User: The target is a polyketide synthase from Chitinophaga, possibly a single domain of it.

Target sequence: MKKYTVEEISNWIVRKLSVKLNLPTSAIRLDKDILDYGLDSMEALGMVGEIEALIGVEIPATSVWDYPTISQLAQFIHDEAPVI

Starting nanobody, numbered sequentially along the chain: QVQLVESGGGLVQAGGSLRLSCAVSGRTFSSYDVGWFRQAPGKEREFVATIDWPFGTTLYADSVKGRFTISRDTAKNMVFLQMNSLKIEDTALYYCAVWPSYKYGDPREPSGYDYWGQGTQVTVSS

Reply: All structures and binding changes here are computed by a model, with no laboratory measurement behind them.

User: What does D33G+P107G do to the nanobody?

Reply: Predicted binding is much weaker, and the model cannot place the binder reliably. D33 in CDR1 forms a salt bridge with the target's helical R15, and P107 in CDR3 rests against the same arginine. Glycines remove both side chains and may loosen the loops, though neither substitution is tested alone.

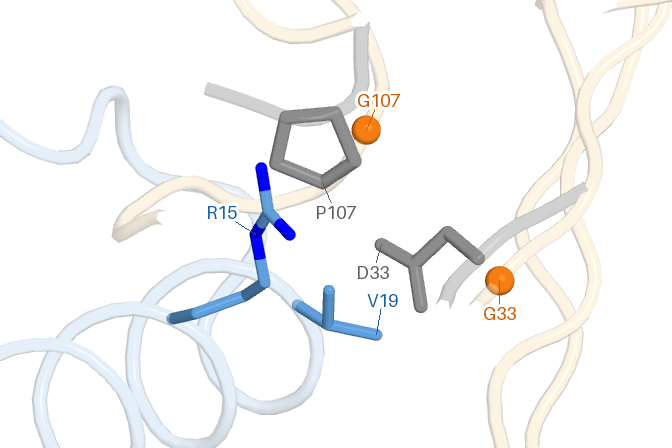
D33G+P107G laid onto the earlier pose near R15 and V19, with old side chains gray, new ones orange and target residues blue. In every panel, a dashed line is a polar contact in that particular model; the description keeps to bonds found in a majority of the models.

User: What about Y104W in CDR3?

Reply: It is predicted to bind far worse than the starting design. The tyrosine lies against the target's N11 and T25, while tryptophan yields no dependable pose. The larger ring may not fit this polar patch.

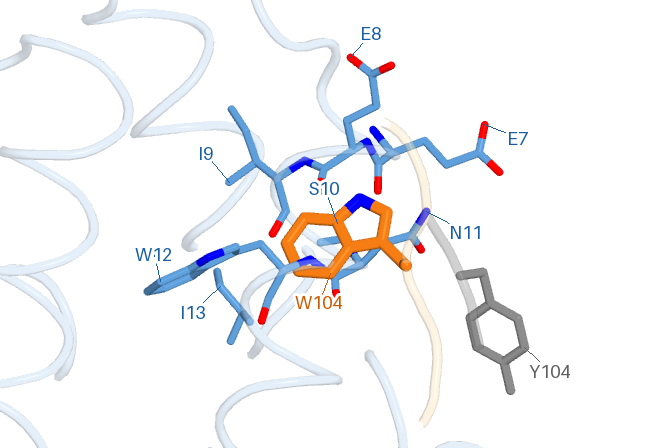
Y104W laid onto the earlier pose, beside target residues E7 to I13.

User: And S101F, in the same loop?

Reply: Computed binding goes down, and the binder's position becomes uncertain. S101 hydrogen bonds to the target's R15 through its backbone. Phenylalanine has the same backbone atoms, so its bulk may be disturbing the loop.

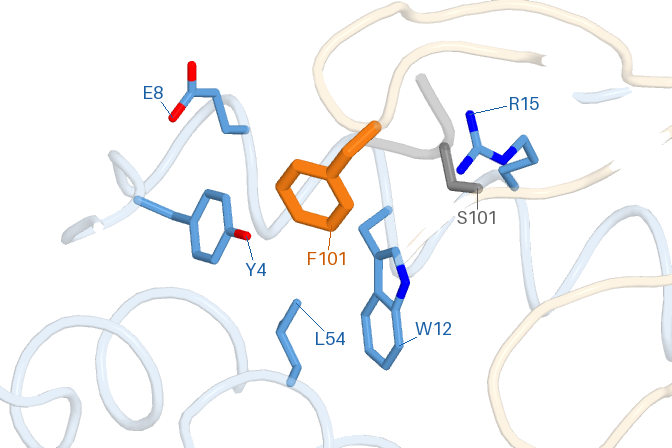
S101F with target residues Y4, E8, W12, R15 and L54.

User: How does T57Y+Y102A fare?

Reply: This design is expected to be a weaker binder, with no trustworthy pose. T57 in CDR2 only grazes the target's K16, V19 and E50. Y102 in CDR3 lies against the target's K2, Y4 and E8, and its backbone bonds to N11. Losing that ring is a plausible cost, but the new tyrosine could also interfere.

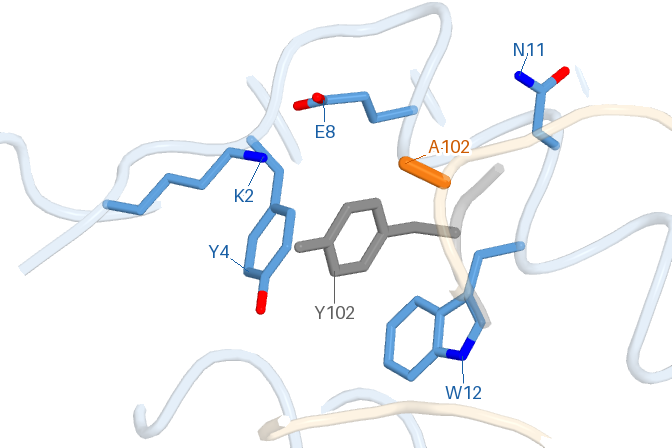
Y102A with target residues K2, Y4, E8, N11 and W12.

User: What happens with S31D+Y102W?

Reply: Predicted binding is about the same, so the starting design stays. In CDR1, D31 keeps the serine's contact with the target's L54 and adds a hydrogen bond to W12. W102 gives up the target's K2, reaches I9, W12 and L54, and hydrogen bonds to Y4. However, the binder's D52 now sits near the target's E50, and repulsion between these acids may offset the gains.

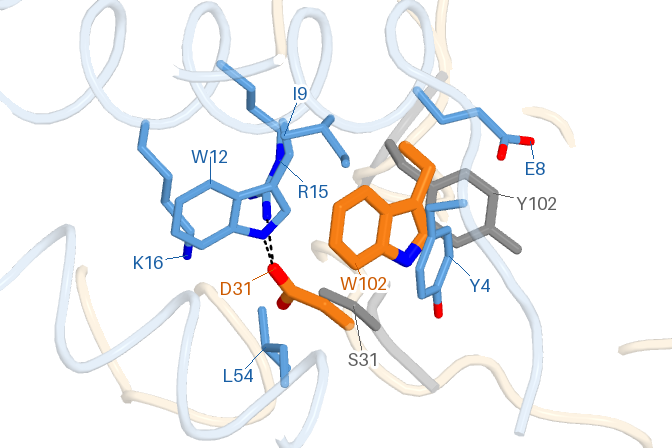
S31D+Y102W with target residues including Y4, W12 and L54.

User: What does T58K do in CDR2?

Reply: By the model, it is much less likely to bind, and no clear pose emerges. The threonine only brushes the target's V19, so the contacts do not explain so large a drop.

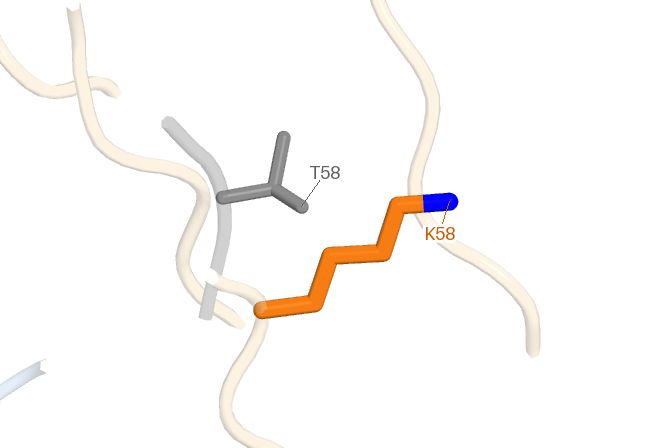
T58K, with no target residue close enough to be drawn.

User: And R108N in CDR3?

Reply: Computed binding falls sharply, leaving the pose unresolved. R108 hydrogen bonds to the target's S18 and N22, and to the backbone of S18 and L23, where a helix gives way to a loop. Asparagine is probably too short to span that network.

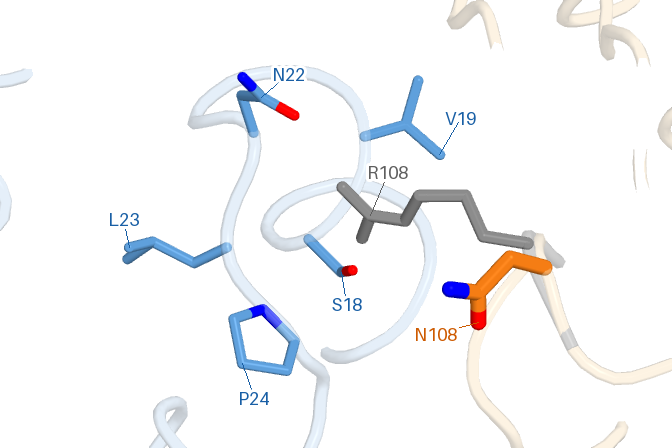
R108N with target residues S18, V19, N22, L23 and P24.

User: How about F55S+L59I, both in CDR2?

Reply: The pair is predicted to bind far worse, without a convincing pose. F55 rests against the target's E50 and A53, and L59 against V19. Serine removes a broad nonpolar surface and isoleucine branches closer to the backbone, so either could spoil the fit.

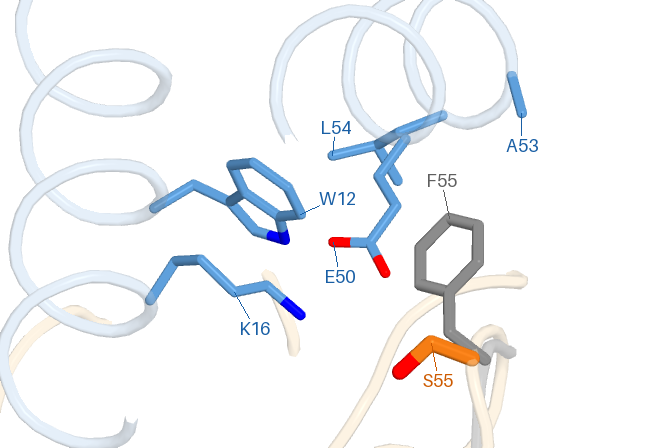
F55S laid onto the earlier pose near W12, K16, E50, A53 and L54.

User: What does F55L do alone?

Reply: Predicted binding is weaker, and the model is unsure where the binder sits. Leucine is still hydrophobic, which suggests that the surface at the target's E50 and A53 also needs the flat shape of the ring.

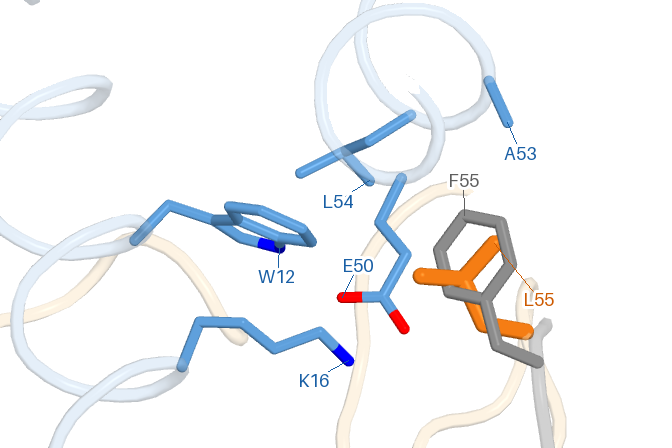
F55L with target residues W12, K16, E50, A53 and L54.

User: What comes of L59F+S101P?

Reply: This is expected to be a much weaker binder, with no settled pose. Phenylalanine may crowd the target's V19, which L59 touches. Proline lacks a backbone NH and restricts the loop, which could upset the bond from S101 to the target's R15. Their effects cannot be separated.

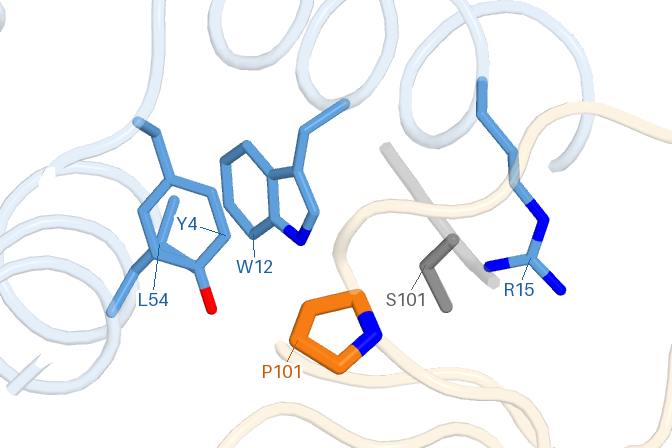
S101P with target residues Y4, W12, R15 and L54.

User: And F55W?

Reply: Computed binding drops steeply, and no reliable pose remains. Tryptophan is aromatic, but may be too wide for the spot phenylalanine occupies against the target's E50 and A53.

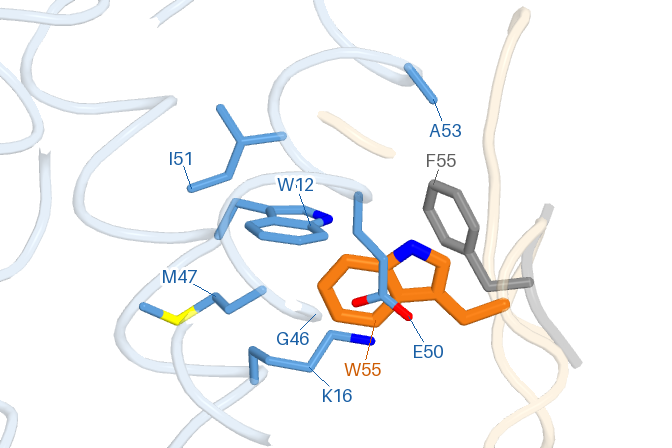
F55W laid onto the earlier pose among target residues including W12, E50 and A53.

User: What about P100K+Y102R in CDR3?

Reply: The model makes this design far less likely to bind and cannot settle its position. P100 only skims the target's R15, and a lysine there could be repelled by it. Arginine at 102 removes the ring lying against the target's Y4 and E8. Either could be responsible.

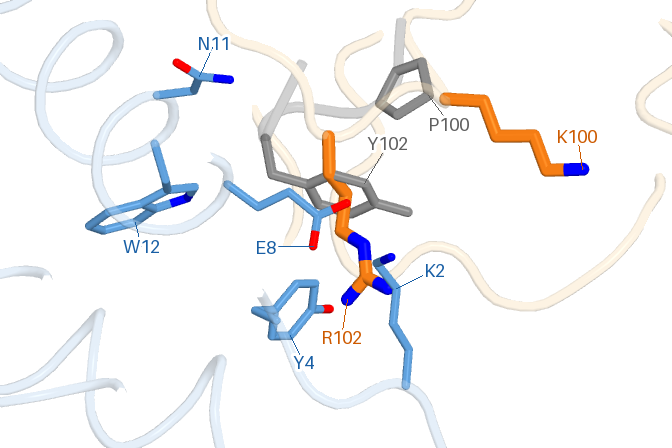
P100K+Y102R laid onto the earlier pose near K2, Y4, E8, N11 and W12.

User: How does Y104D do?

Reply: Predicted binding is much weaker, with the pose left in doubt. Aspartate probably cannot cover the target's N11 and T25 as tyrosine does. Together with the tryptophan result, this suggests a close requirement for shape.

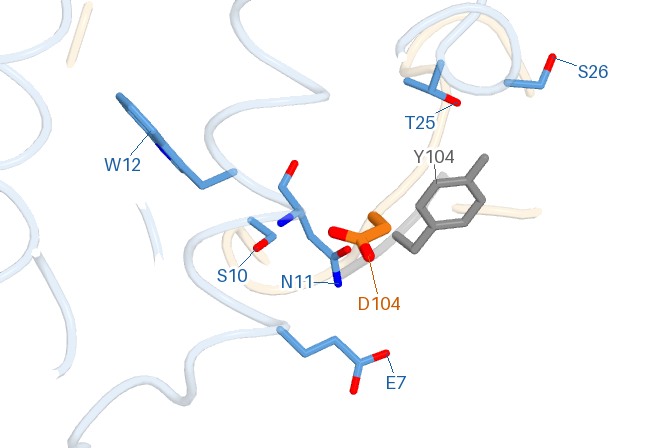
Y104D laid onto the earlier pose near target residues including N11, T25 and S26.

User: What happens with P100D+Y102F?

Reply: It is predicted to bind far better and becomes the best design so far. F102 keeps the tyrosine's contacts with the target's Y4, E8 and N11, leaves K2, and reaches W12 and L54. Without a hydroxyl, the ring may settle more easily among these nonpolar side chains. D100 makes no consistent contact, but could reshape the loop or complement the target's nearby R15, so the credit belongs to the pair. The gain comes although the binder's F55 loses contact with A53, and W99 with R15.

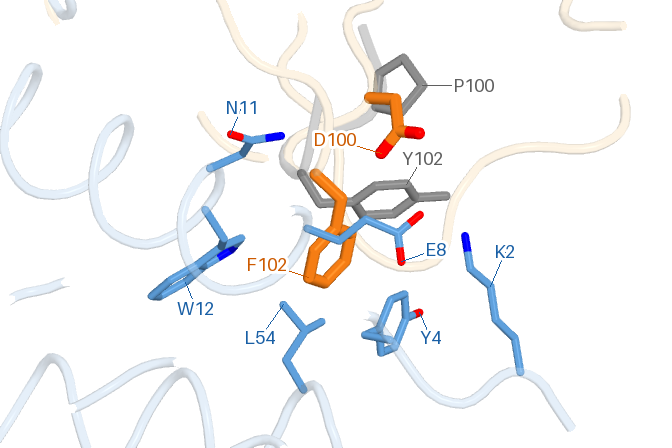
P100D+Y102F with target residues K2, Y4, E8, N11, W12 and L54.

User: What does F55Y do on top of that pair?

Reply: Computed binding goes down a long way from the best design so far. Here F55 lies against the target's W12 and E50, whereas tyrosine keeps only E50. The added hydroxyl may push the ring out of a snug position.

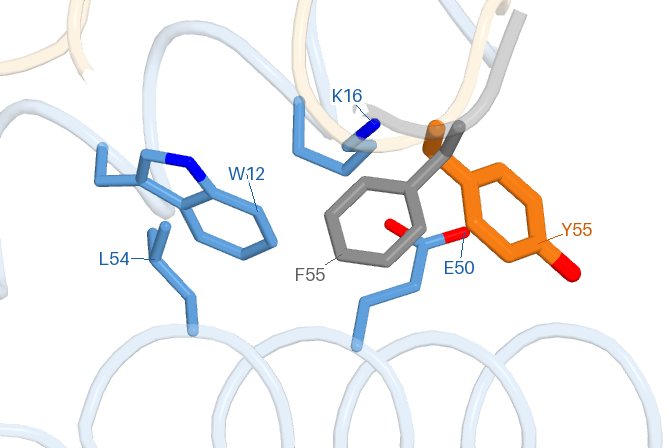
F55Y with target residues W12, K16, E50 and L54.

User: And W99L in CDR3?

Reply: Predicted binding is stronger, so W99L joins P100D+Y102F in the best design so far. The tryptophan hardly reaches the target's R15 in this background, while leucine sits against it. The binder's D100 gains a backbone hydrogen bond to R15, and its P54 and F55 meet the target's L54, although T57 loses a hydrogen bond to K16. The smaller side chain may let the loops seat more closely.

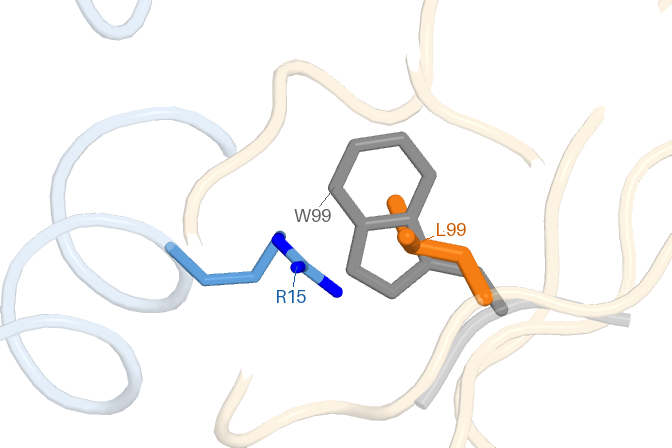
W99L beside the target's R15.

User: How does Y104R compare with that design?

Reply: It is expected to be a weaker binder. Tyrosine rests on the target's T25 and hydrogen bonds to it, while arginine merely grazes N11. The binder's K103 and G105 lose backbone bonds to R15, and F102 leaves I51. New contacts from the binder's S31, T57 and L59 apparently do not compensate.

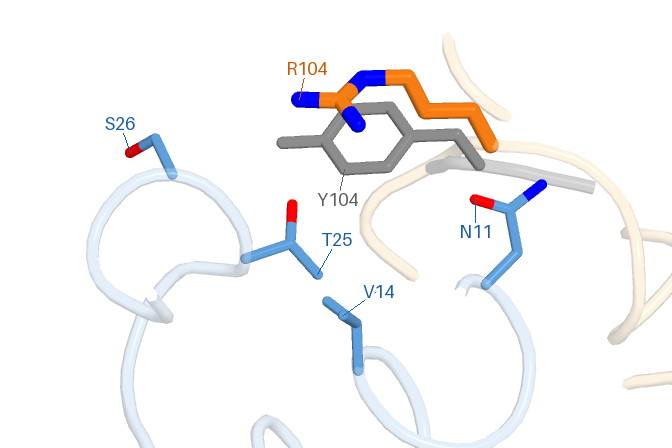
Y104R with target residues N11, V14, T25 and S26.

User: What about D106T, also in CDR3?

Reply: This design is predicted to bind far worse than the best design so far. Threonine still touches the target's T25, but trades the aspartate's hydrogen bond to that residue's backbone for one to S18. The binder's L99, D100 and K103 lose their contacts with R15, while S101 gains one and P107 meets V19. The aspartate may be holding the whole loop in register.

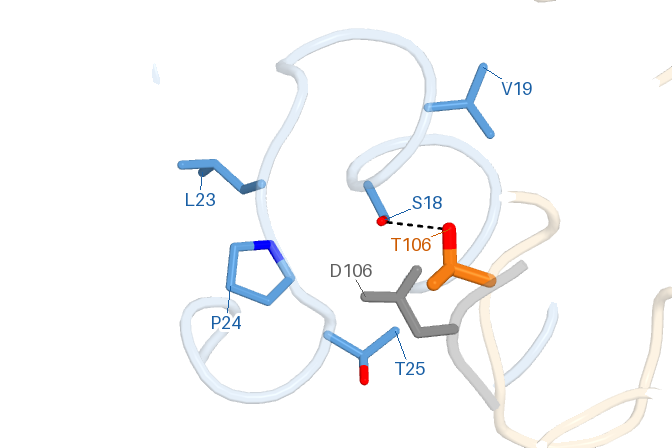
D106T with target residues S18, V19, L23, P24 and T25.

User: And F102V?

Reply: By the model, it is much less likely to bind, so it is not kept. Valine retains the contacts with the target's Y4, E8, W12 and N11, but misses I51 and I55, which phenylalanine reaches in the best design so far. The binder's S31, P54 and F55 also lose the target's L54, though S101 gains a backbone bond to R15. Valine seems too short to fill this hydrophobic pocket.

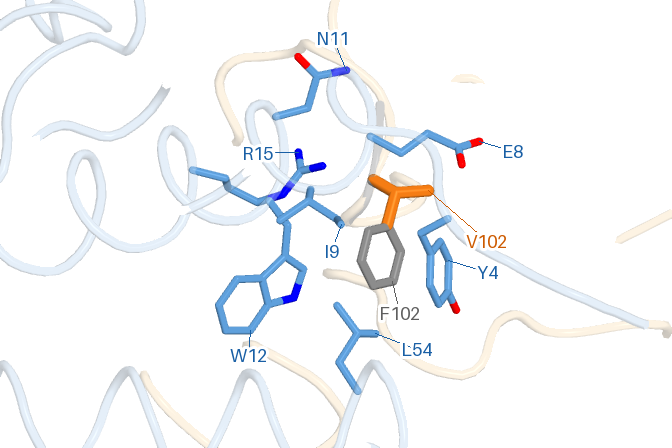
F102V with target residues including Y4, E8, W12 and L54.

User: Which design is best overall?

Reply: The one carrying W99L+P100D+Y102F, all in CDR3. Its predicted binding is much stronger than the starting nanobody's, and its modelled interface is confident.

Final sequence: QVQLVESGGGLVQAGGSLRLSCAVSGRTFSSYDVGWFRQAPGKEREFVATIDWPFGTTLYADSVKGRFTISRDTAKNMVFLQMNSLKIEDTALYYCAVLDSFKYGDPREPSGYDYWGQGTQVTVSS

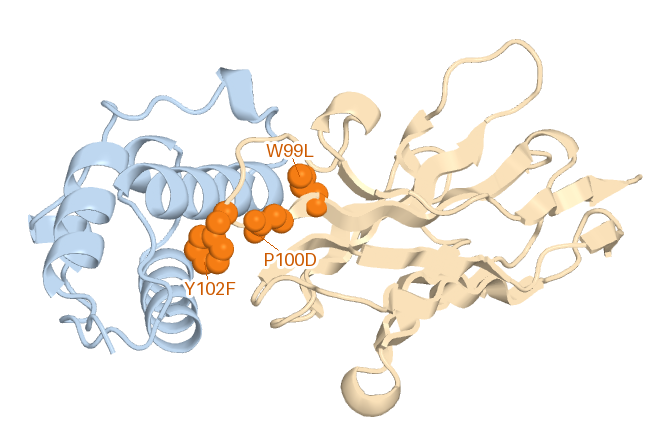
The whole final complex, with the target pale blue, the binder pale orange and the side chains that differ from the start as orange spheres.

User: What does this target want from a binder?

Reply: The predictions favor a binder that surrounds the target's R15, using a salt bridge from D33, nonpolar contact from L99 and P107, and backbone hydrogen bonds from D100, K103 and G105. Leucine is preferred to tryptophan at 99, while the value of aspartate at 100 is known only alongside F102.

They also favor an aromatic ring at binder position 102, with phenylalanine reaching the target's Y4, W12, I51 and I55. Position 55 prefers phenylalanine too, against the target's E50 and L54. On the polar side, the binder's Y104 and D106 hold the target's T25, and the long R108 bonds to S18, N22 and L23. The binder's S30 bond to Y4 and D52 salt bridge with K16 persist, but are not tested by substitution.

By these predictions, avoid shortening 102 or 108, replacing Y104 or D106, and making F55 smaller, larger or more polar. Phenylalanine at 101 and lysine at 58 are also disfavored, even though the original side chains contribute little direct contact.